# Fitting a helical minibinder to dTDP-4-dehydrorhamnose 3,5-epimerase

This site on bacterial dTDP-4-dehydrorhamnose 3,5-epimerase mixes aromatic rings, prolines and aliphatic side chains with charged residues and exposed backbone. A binder has to cover the nonpolar surface while compensating any polar group it takes away from water.

Target sequence: MNVIAAPLADSLIFEPERFGDQRGFFQENFRVADYRLAGIEDELVQDNWSRSVKGVLRGMHFQHQAPQGKLISVMRGEIYDVAVDVRRHSANFGRWQAVVLSEYKPQQLWLPPGFAHGFLVLSDVADVIYKTSSYYNAACEGSFSWNDPKLAIHWPASPLHLSAKDASAPSFAQAMATLGKPE

Starting 64-residue minibinder: MREKYIKKAQKVFDELYKEDIEAYVFFVNAMSYANGLDLSEETFKKIIEALEKAAKEVLKEKKQ

Predicted structure:
């Protein structure tokens, strides 16, 4: 298991070993001890699978309370993955990063709790598996626009497909106004 | 005015997308990081122009 820093502080790229021959490959996709050795003490409690076609963009998504750490893998295809640091006291609050994840390169992206996440499908089909450190909670669901002009996230293409919810998501500023209000 | 320099460099980075997606992602992240720094307009311009020049050189090598 190789571990390298992703562009934003506290995000990491994990590189599991992949054993291949002419028939295909074997990869141990998740062994909790490897991530604990890298300093991830979050318990990954939920595993999600999405399948999306070319040009689908999903995002930008986060949870207001019980924020989710995410371990993101691509089982088929290729995505342009974007994360935004939404930890209110972070030196990188409102900064974004981009990473390409694909089935052809055994890389996994770790986003600690407090990042918003989205991705654009670059391949004809993408299968994304991601583990989360807390359960999905509809009452804590938050989102903001993928093309927010203040964030100025650079995507390699305009999306061909958005859900109605993602298409009508609020601005970054509006979403952050509701994030974790002080007591 | 940062937007002028960003827009010009992005045009070059976008040409890399089809030639070398790893280089494209590097330049996009580097410019995003620089844009987040408290830099004078003069220093920002010099940094973005250096990134643009490097991206043009990488693009030139990939098209040969």
């Amino acid at each position: 298991m190789n571990v390298i820093a992703a562009p934003l502080a506290d995000s990491l790229i994990f590189e599991p070993e992949r054993f291949g021959d002419q028939r295909g490959f074997f990869q141990e996709n998740f062994r909790v001890a490897d991530y604990r050795l890298a300093g991830i003490e979050d318990e990954l409690v939920q595993d999600n699978w999405s399948r999306s076609v070319k040009g689908v963009l999903r995002g930008m998504h986060f949870q207001h309370q019980a924020p989710q750490g995410k371990l993101i893998s691509v089982m088929r295809g290729e995505i342009y993955d974007v994360a935004v640091d939404v930890r209110r006291h972070s030196a990188n609050f409102g900064r974004w990063q981009a990473v390409v994840l694909s089935e052809y390169k055994p890389q996994q992206l770790w986003l600690p709790p407090g990042f918003a996440h989205g991705f654009l499908v670059l391949s004809d089909v993408a299968d994304v598996i991601y583990k989360t450190s807390s359960y999905y909670n509809a009452a804590c669901e938050g989102s903001f626009s993928w093309n927010d002009p203040k964030l100025a996230i650079h995507w390699p293409a305009s999306p061909l497909h958005l859900s109605a919810k993602d298409a009508s998501a609020p601005s970054f500023a509006q979403a952050m106004a509701t994030l974790g209000k002080p007591e | 005015m940062r937007e002028k320099y960003i827009k010009k460099a992005q045009k070059v980075f976008d040409e890399l997308y089809k030639e070398d997606i790893e280089a494209y992602v590097f330049f996009v992240n580097a410019m995003s990081y620089a844009n987040g720094l408290d830099l004078s307009e003069e220093t920002f311009k010099k940094i973005i122009e250096a990134l643009e020049k490097a991206a043009k050189e990488v693009l030139k090598e990939k098209k040969q």

All structures and outcomes here are computed predictions, and none has been checked by experiment.

The starting binder's first helix sets Q10 and D14 against target H154, and Y17 against target L122 and P156. Its second helix supplies the other contacts, from I21 to G36. Each round mutates the binder, working from the best design so far.

## Round 1: N29E

With N29E, predicted binding weakens sharply. Binder N29, on the second helix, rests against target P7 and hydrogen-bonds to the backbone of target A98, whereas the glutamate variant cannot be placed reliably. A longer, charged side chain with no donor probably suits this spot poorly. N29 stays.

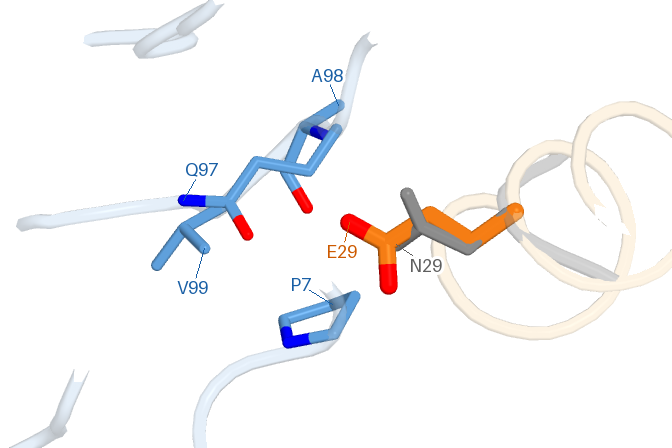
N29E is laid onto the earlier pose, with the old side chain gray, the new one orange and target P7, Q97, A98 and V99 blue. Here and below, any dashes link polar atoms that lie close in one sampled model; the text follows the consensus of the predictions, so the two can differ.

## Round 2: Y24N

With Y24N in place, the binder is predicted to underperform the starting design. Binder Y24, also on the second helix, nestles among target Y80, H154 and P156 and hydrogen-bonds to that histidine. Asparagine leaves the binding mode uncertain, plausibly because a small amide cannot replace the ring's broad surface. The mutation is dropped.

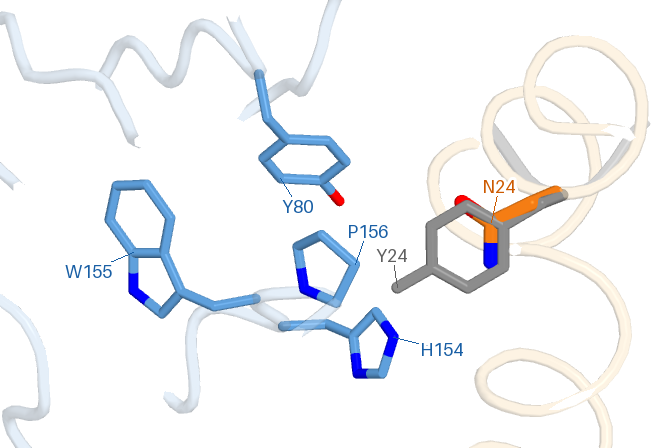
Y24N is shown with target Y80, H154, W155 and P156.

## Round 3: N29V

The N29V variant probably binds the target far worse, according to the prediction. No dependable arrangement replaces the contacts with target P7 and A98. Valine is uncharged and close to asparagine in size, which suggests that the amide's hydrogen bond matters. N29 is retained.

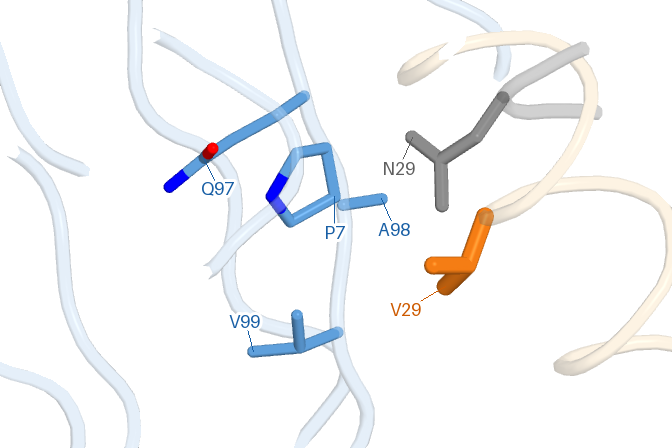
N29V is shown beside target P7, Q97, A98 and V99.

## Round 4: Y24I

The Y24I variant's predicted affinity for the target falls steeply. The ring that met target Y80, H154 and P156 is gone, and the model finds no convincing placement. Hydrophobicity alone seems insufficient, perhaps because a branched chain lacks a flat face. The starting design stands.

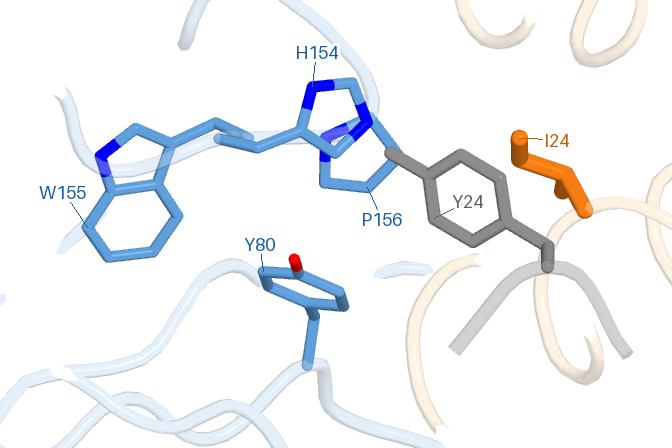
Y24I appears with target Y80, H154, W155 and P156.

## Round 5: I21V

With I21V, modelled binding weakens. Both side chains touch target V100 from early in the second helix, so the contacts alone do not explain the loss. Valine, one carbon smaller, may fill the space less snugly. I21 stays.

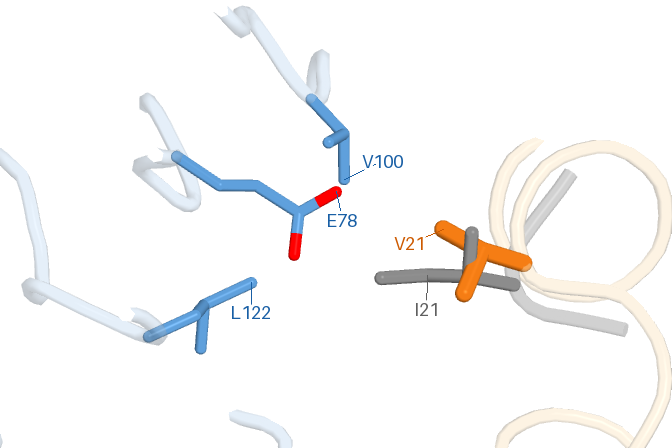
I21V is shown near target E78, V100 and L122.

## Round 6: G36S

With G36S in place, the binder is predicted to outperform the starting design. Binder G36, late in the second helix, hydrogen-bonds to target R95 through its backbone. Serine both hydrogen-bonds to that arginine and lies against it, so a small polar side chain probably adds useful contact. G36S is carried forward.

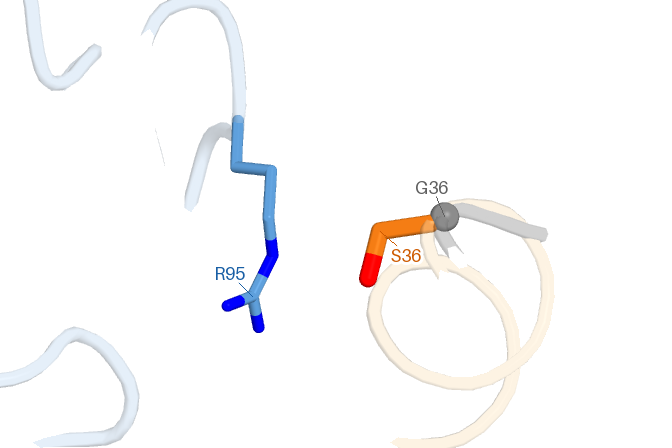
G36S is shown with target R95.

## Round 7: V28A

The V28A variant is expected to bind worse than the best design so far. Binder V28, midway along the second helix, touches target W96 and H154, while alanine reaches only W96. Binder M31 now meets target H154, but binder Q10 and D14 lose their hold on it. Poorer coverage of the histidine may be the cost, and V28 stays.

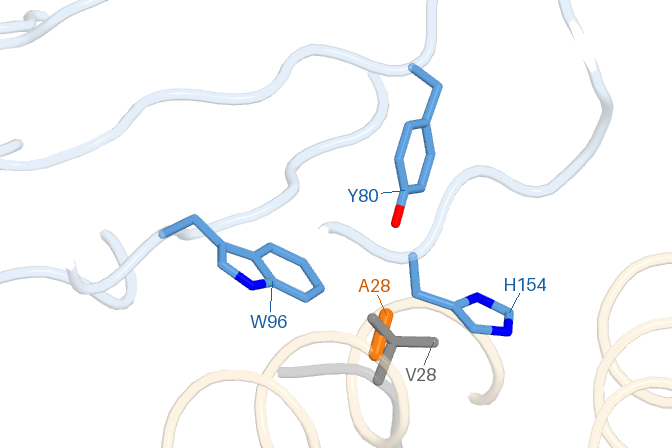
V28A appears with target Y80, W96 and H154.

## Round 8: Y17I, E22K and V28I

Computed affinity decreases greatly for the variant combining Y17I, E22K and V28I. Binder I17 still meets target P156, and binder I28 still meets target W96 and H154. E22K, however, turns a salt bridge with target K105 into neighboring positive charges. Binder S32 also loses target W96, and binder S36 its hydrogen bond to target R95. Repulsion and crowding are both plausible, but no mutation can be singled out. None is kept.

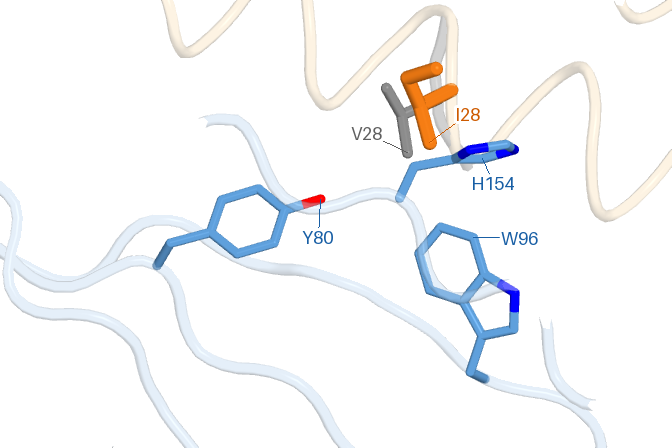
V28I is shown with target Y80, W96 and H154.

## Round 9: M31Q

With M31Q, predicted binding weakens. Neither residue at this second-helix position touches the target consistently. Elsewhere, binder Y17 gains contact with target L122 and binder S36 loses its hydrogen bond to target R95, so the effect may be indirect. M31 stays.

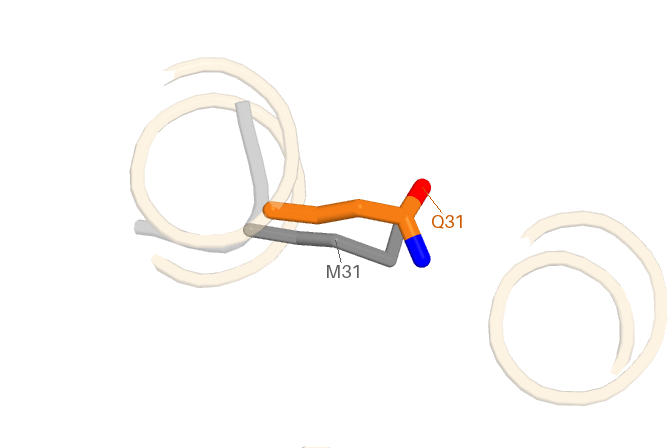
M31Q is shown with no target residue close enough to draw.

## Round 10: Y24F

With Y24F in place, the binder is predicted to underperform the best design so far. Phenylalanine still sits against target Y80, H154 and P156, and binder Y17 picks up target L122. The hydrogen bond from position 24 to target H154 disappears with the hydroxyl, which likely explains the decline. The mutation is set aside.

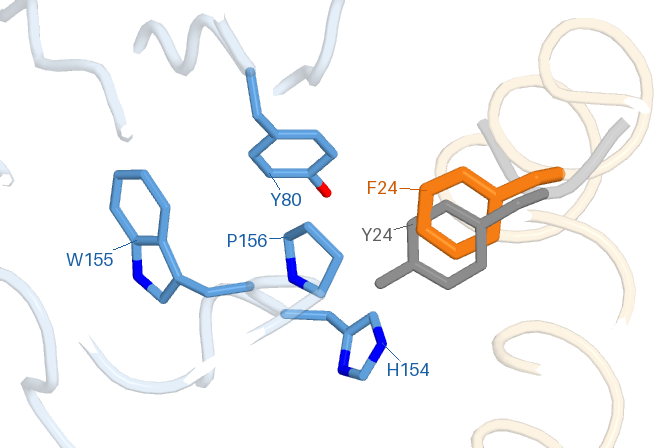
Y24F is shown among target Y80, H154, W155 and P156.

## Round 11: N29V, S32N and Y33G

The variant with N29V, S32N and Y33G is expected to bind far worse. It adopts a different pose, in which binder V29 leaves target P7 and A98 and only grazes F93, G94, K150 and F172. Binder position 32 trades target W96 for backbone hydrogen bonds to A91 and F93 and contact with A91 and R95. Binder G33 merely brushes target R95, where tyrosine had leaned.

N29V is damaging alone, so the share of the other mutations is unclear. All are discarded.

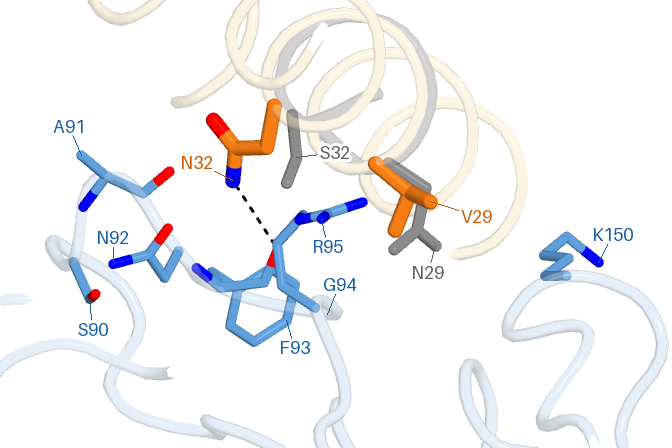
S32N and N29V are shown with the old binder laid onto the new pose, near target A91, F93, G94, R95 and K150.

## Round 12: Y24F, V28A and M31Q

Predicted affinity increases for the variant combining Y24F, V28A and M31Q. Binder F24 keeps the ring contacts without the hydrogen bond, and binder A28 touches target W96 but no longer H154. Binder Q31 now hydrogen-bonds to the backbone of target A152. Binder I6 also reaches that alanine, and binder N35 bonds to the backbone of target K150, although binder S36 loses its hydrogen bond to target R95.

Each mutation fares worse alone on this same background, so the benefit depends on combining them. Smaller residues at 24 and 28 may let the helix settle within reach of the target loop's backbone. All three are carried forward.

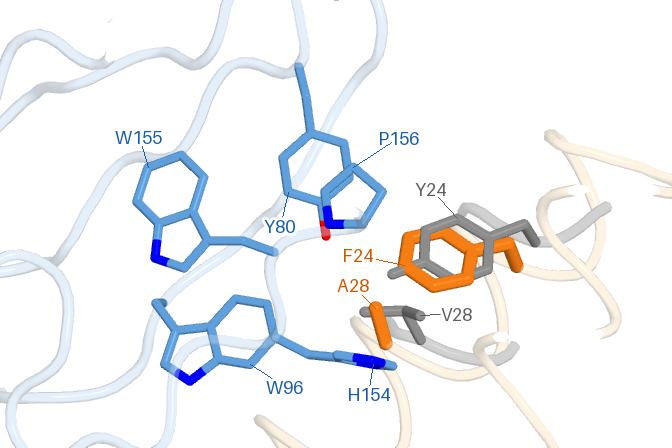
Y24F and V28A appear with target Y80, W96, H154, W155 and P156.

## Round 13: N29W

With N29W, computed binding weakens severely. The asparagine's fit against target P7 and A98 gives way to an unresolved binding mode. Bulk may contribute, but tryptophan, like glutamate and valine, also lacks the short amide this spot seems to prefer. N29 stays.

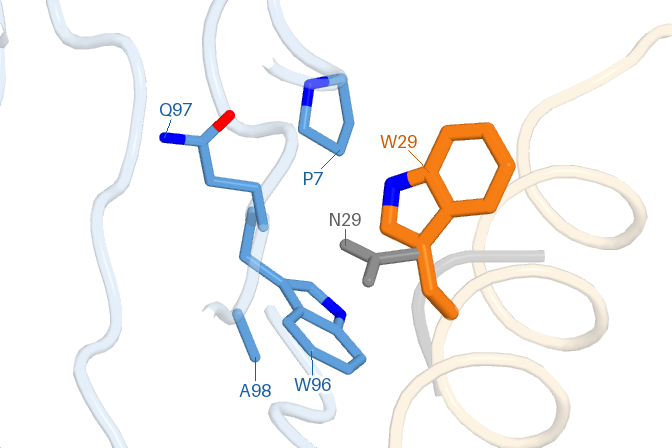
N29W is shown beside target P7, W96, Q97 and A98.

## Round 14: Q10Y, F24H and Q31V

With Q10Y, F24H and Q31V in place, the binder is predicted to fall far behind the best design so far. Binder Y10 keeps contact with target H154 and bonds to the backbone of target A152, a link that binder V31 gives up. Binder H24 touches target Y80 and H154 and hydrogen-bonds to Y80, but loses P156. Binder A28 gains contact with target H154.

The new bonds may not repay the lost proline packing and glutamine link, though the effects cannot be separated. None of the mutations is kept.

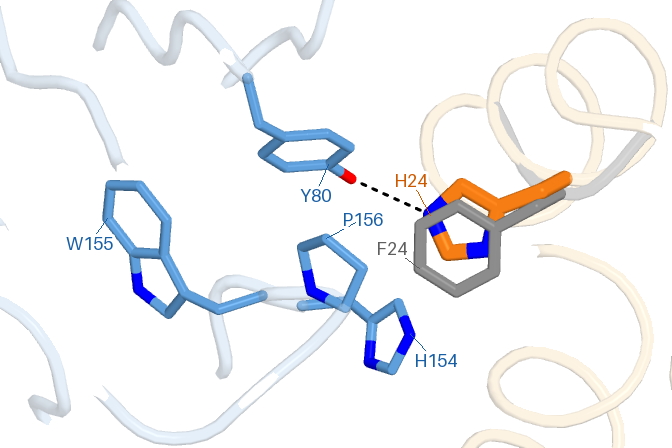
F24H is shown with target Y80, H154, W155 and P156.

## Round 15: V12A

The V12A variant probably binds the target better, according to the prediction. Neither residue at this first-helix position makes lasting contact with the target, so the interface offers no direct explanation. Alanine favors helices more than valine does and may steady the fold. V12A is kept.

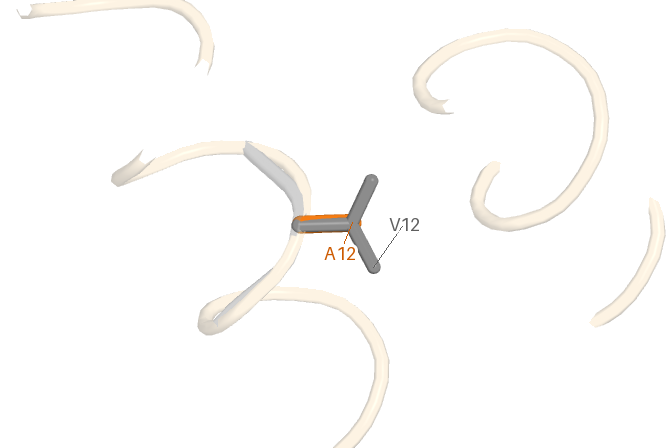
V12A is shown with no target residue near enough to draw.

## What this target asks of a binder

The best design overall carries V12A, Y24F, V28A, M31Q and G36S. It is predicted to bind far better than the start, with a confidently modelled interface.

Final sequence: MREKYIKKAQKAFDELYKEDIEAFVFFANAQSYANSLDLSEETFKKIIEALEKAAKEVLKEKKQ

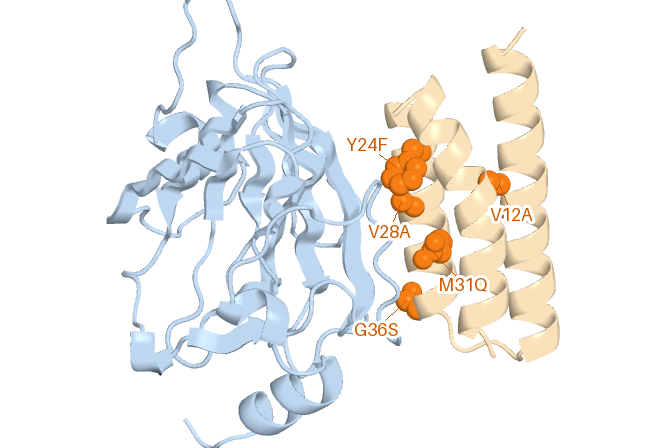
The final complex shows the target in pale blue and the binder in pale orange, with side chains that differ from the start as orange spheres.

The predictions favor two anchors on the binder: asparagine at 29, bonded to the backbone of target A98, and a tyrosine or phenylalanine ring at 24, set against target Y80, H154 and P156. They also prefer isoleucine at 21 against target V100, serine at 36 beside target R95, and alanine at 12. Binder Q10, F13 and D14 surround target H154, while binder Y17, S32 and Y33 meet target P156, W96 and R95 respectively, though none of these is tested alone.

Binder F24, A28 and Q31 are favored as a set, which comes with hydrogen bonds to the target backbone at K150 and A152. The predictions argue against introducing them singly, replacing the amide at 29 or removing the ring at 24. More tentatively, they discourage a positive charge next to target K105.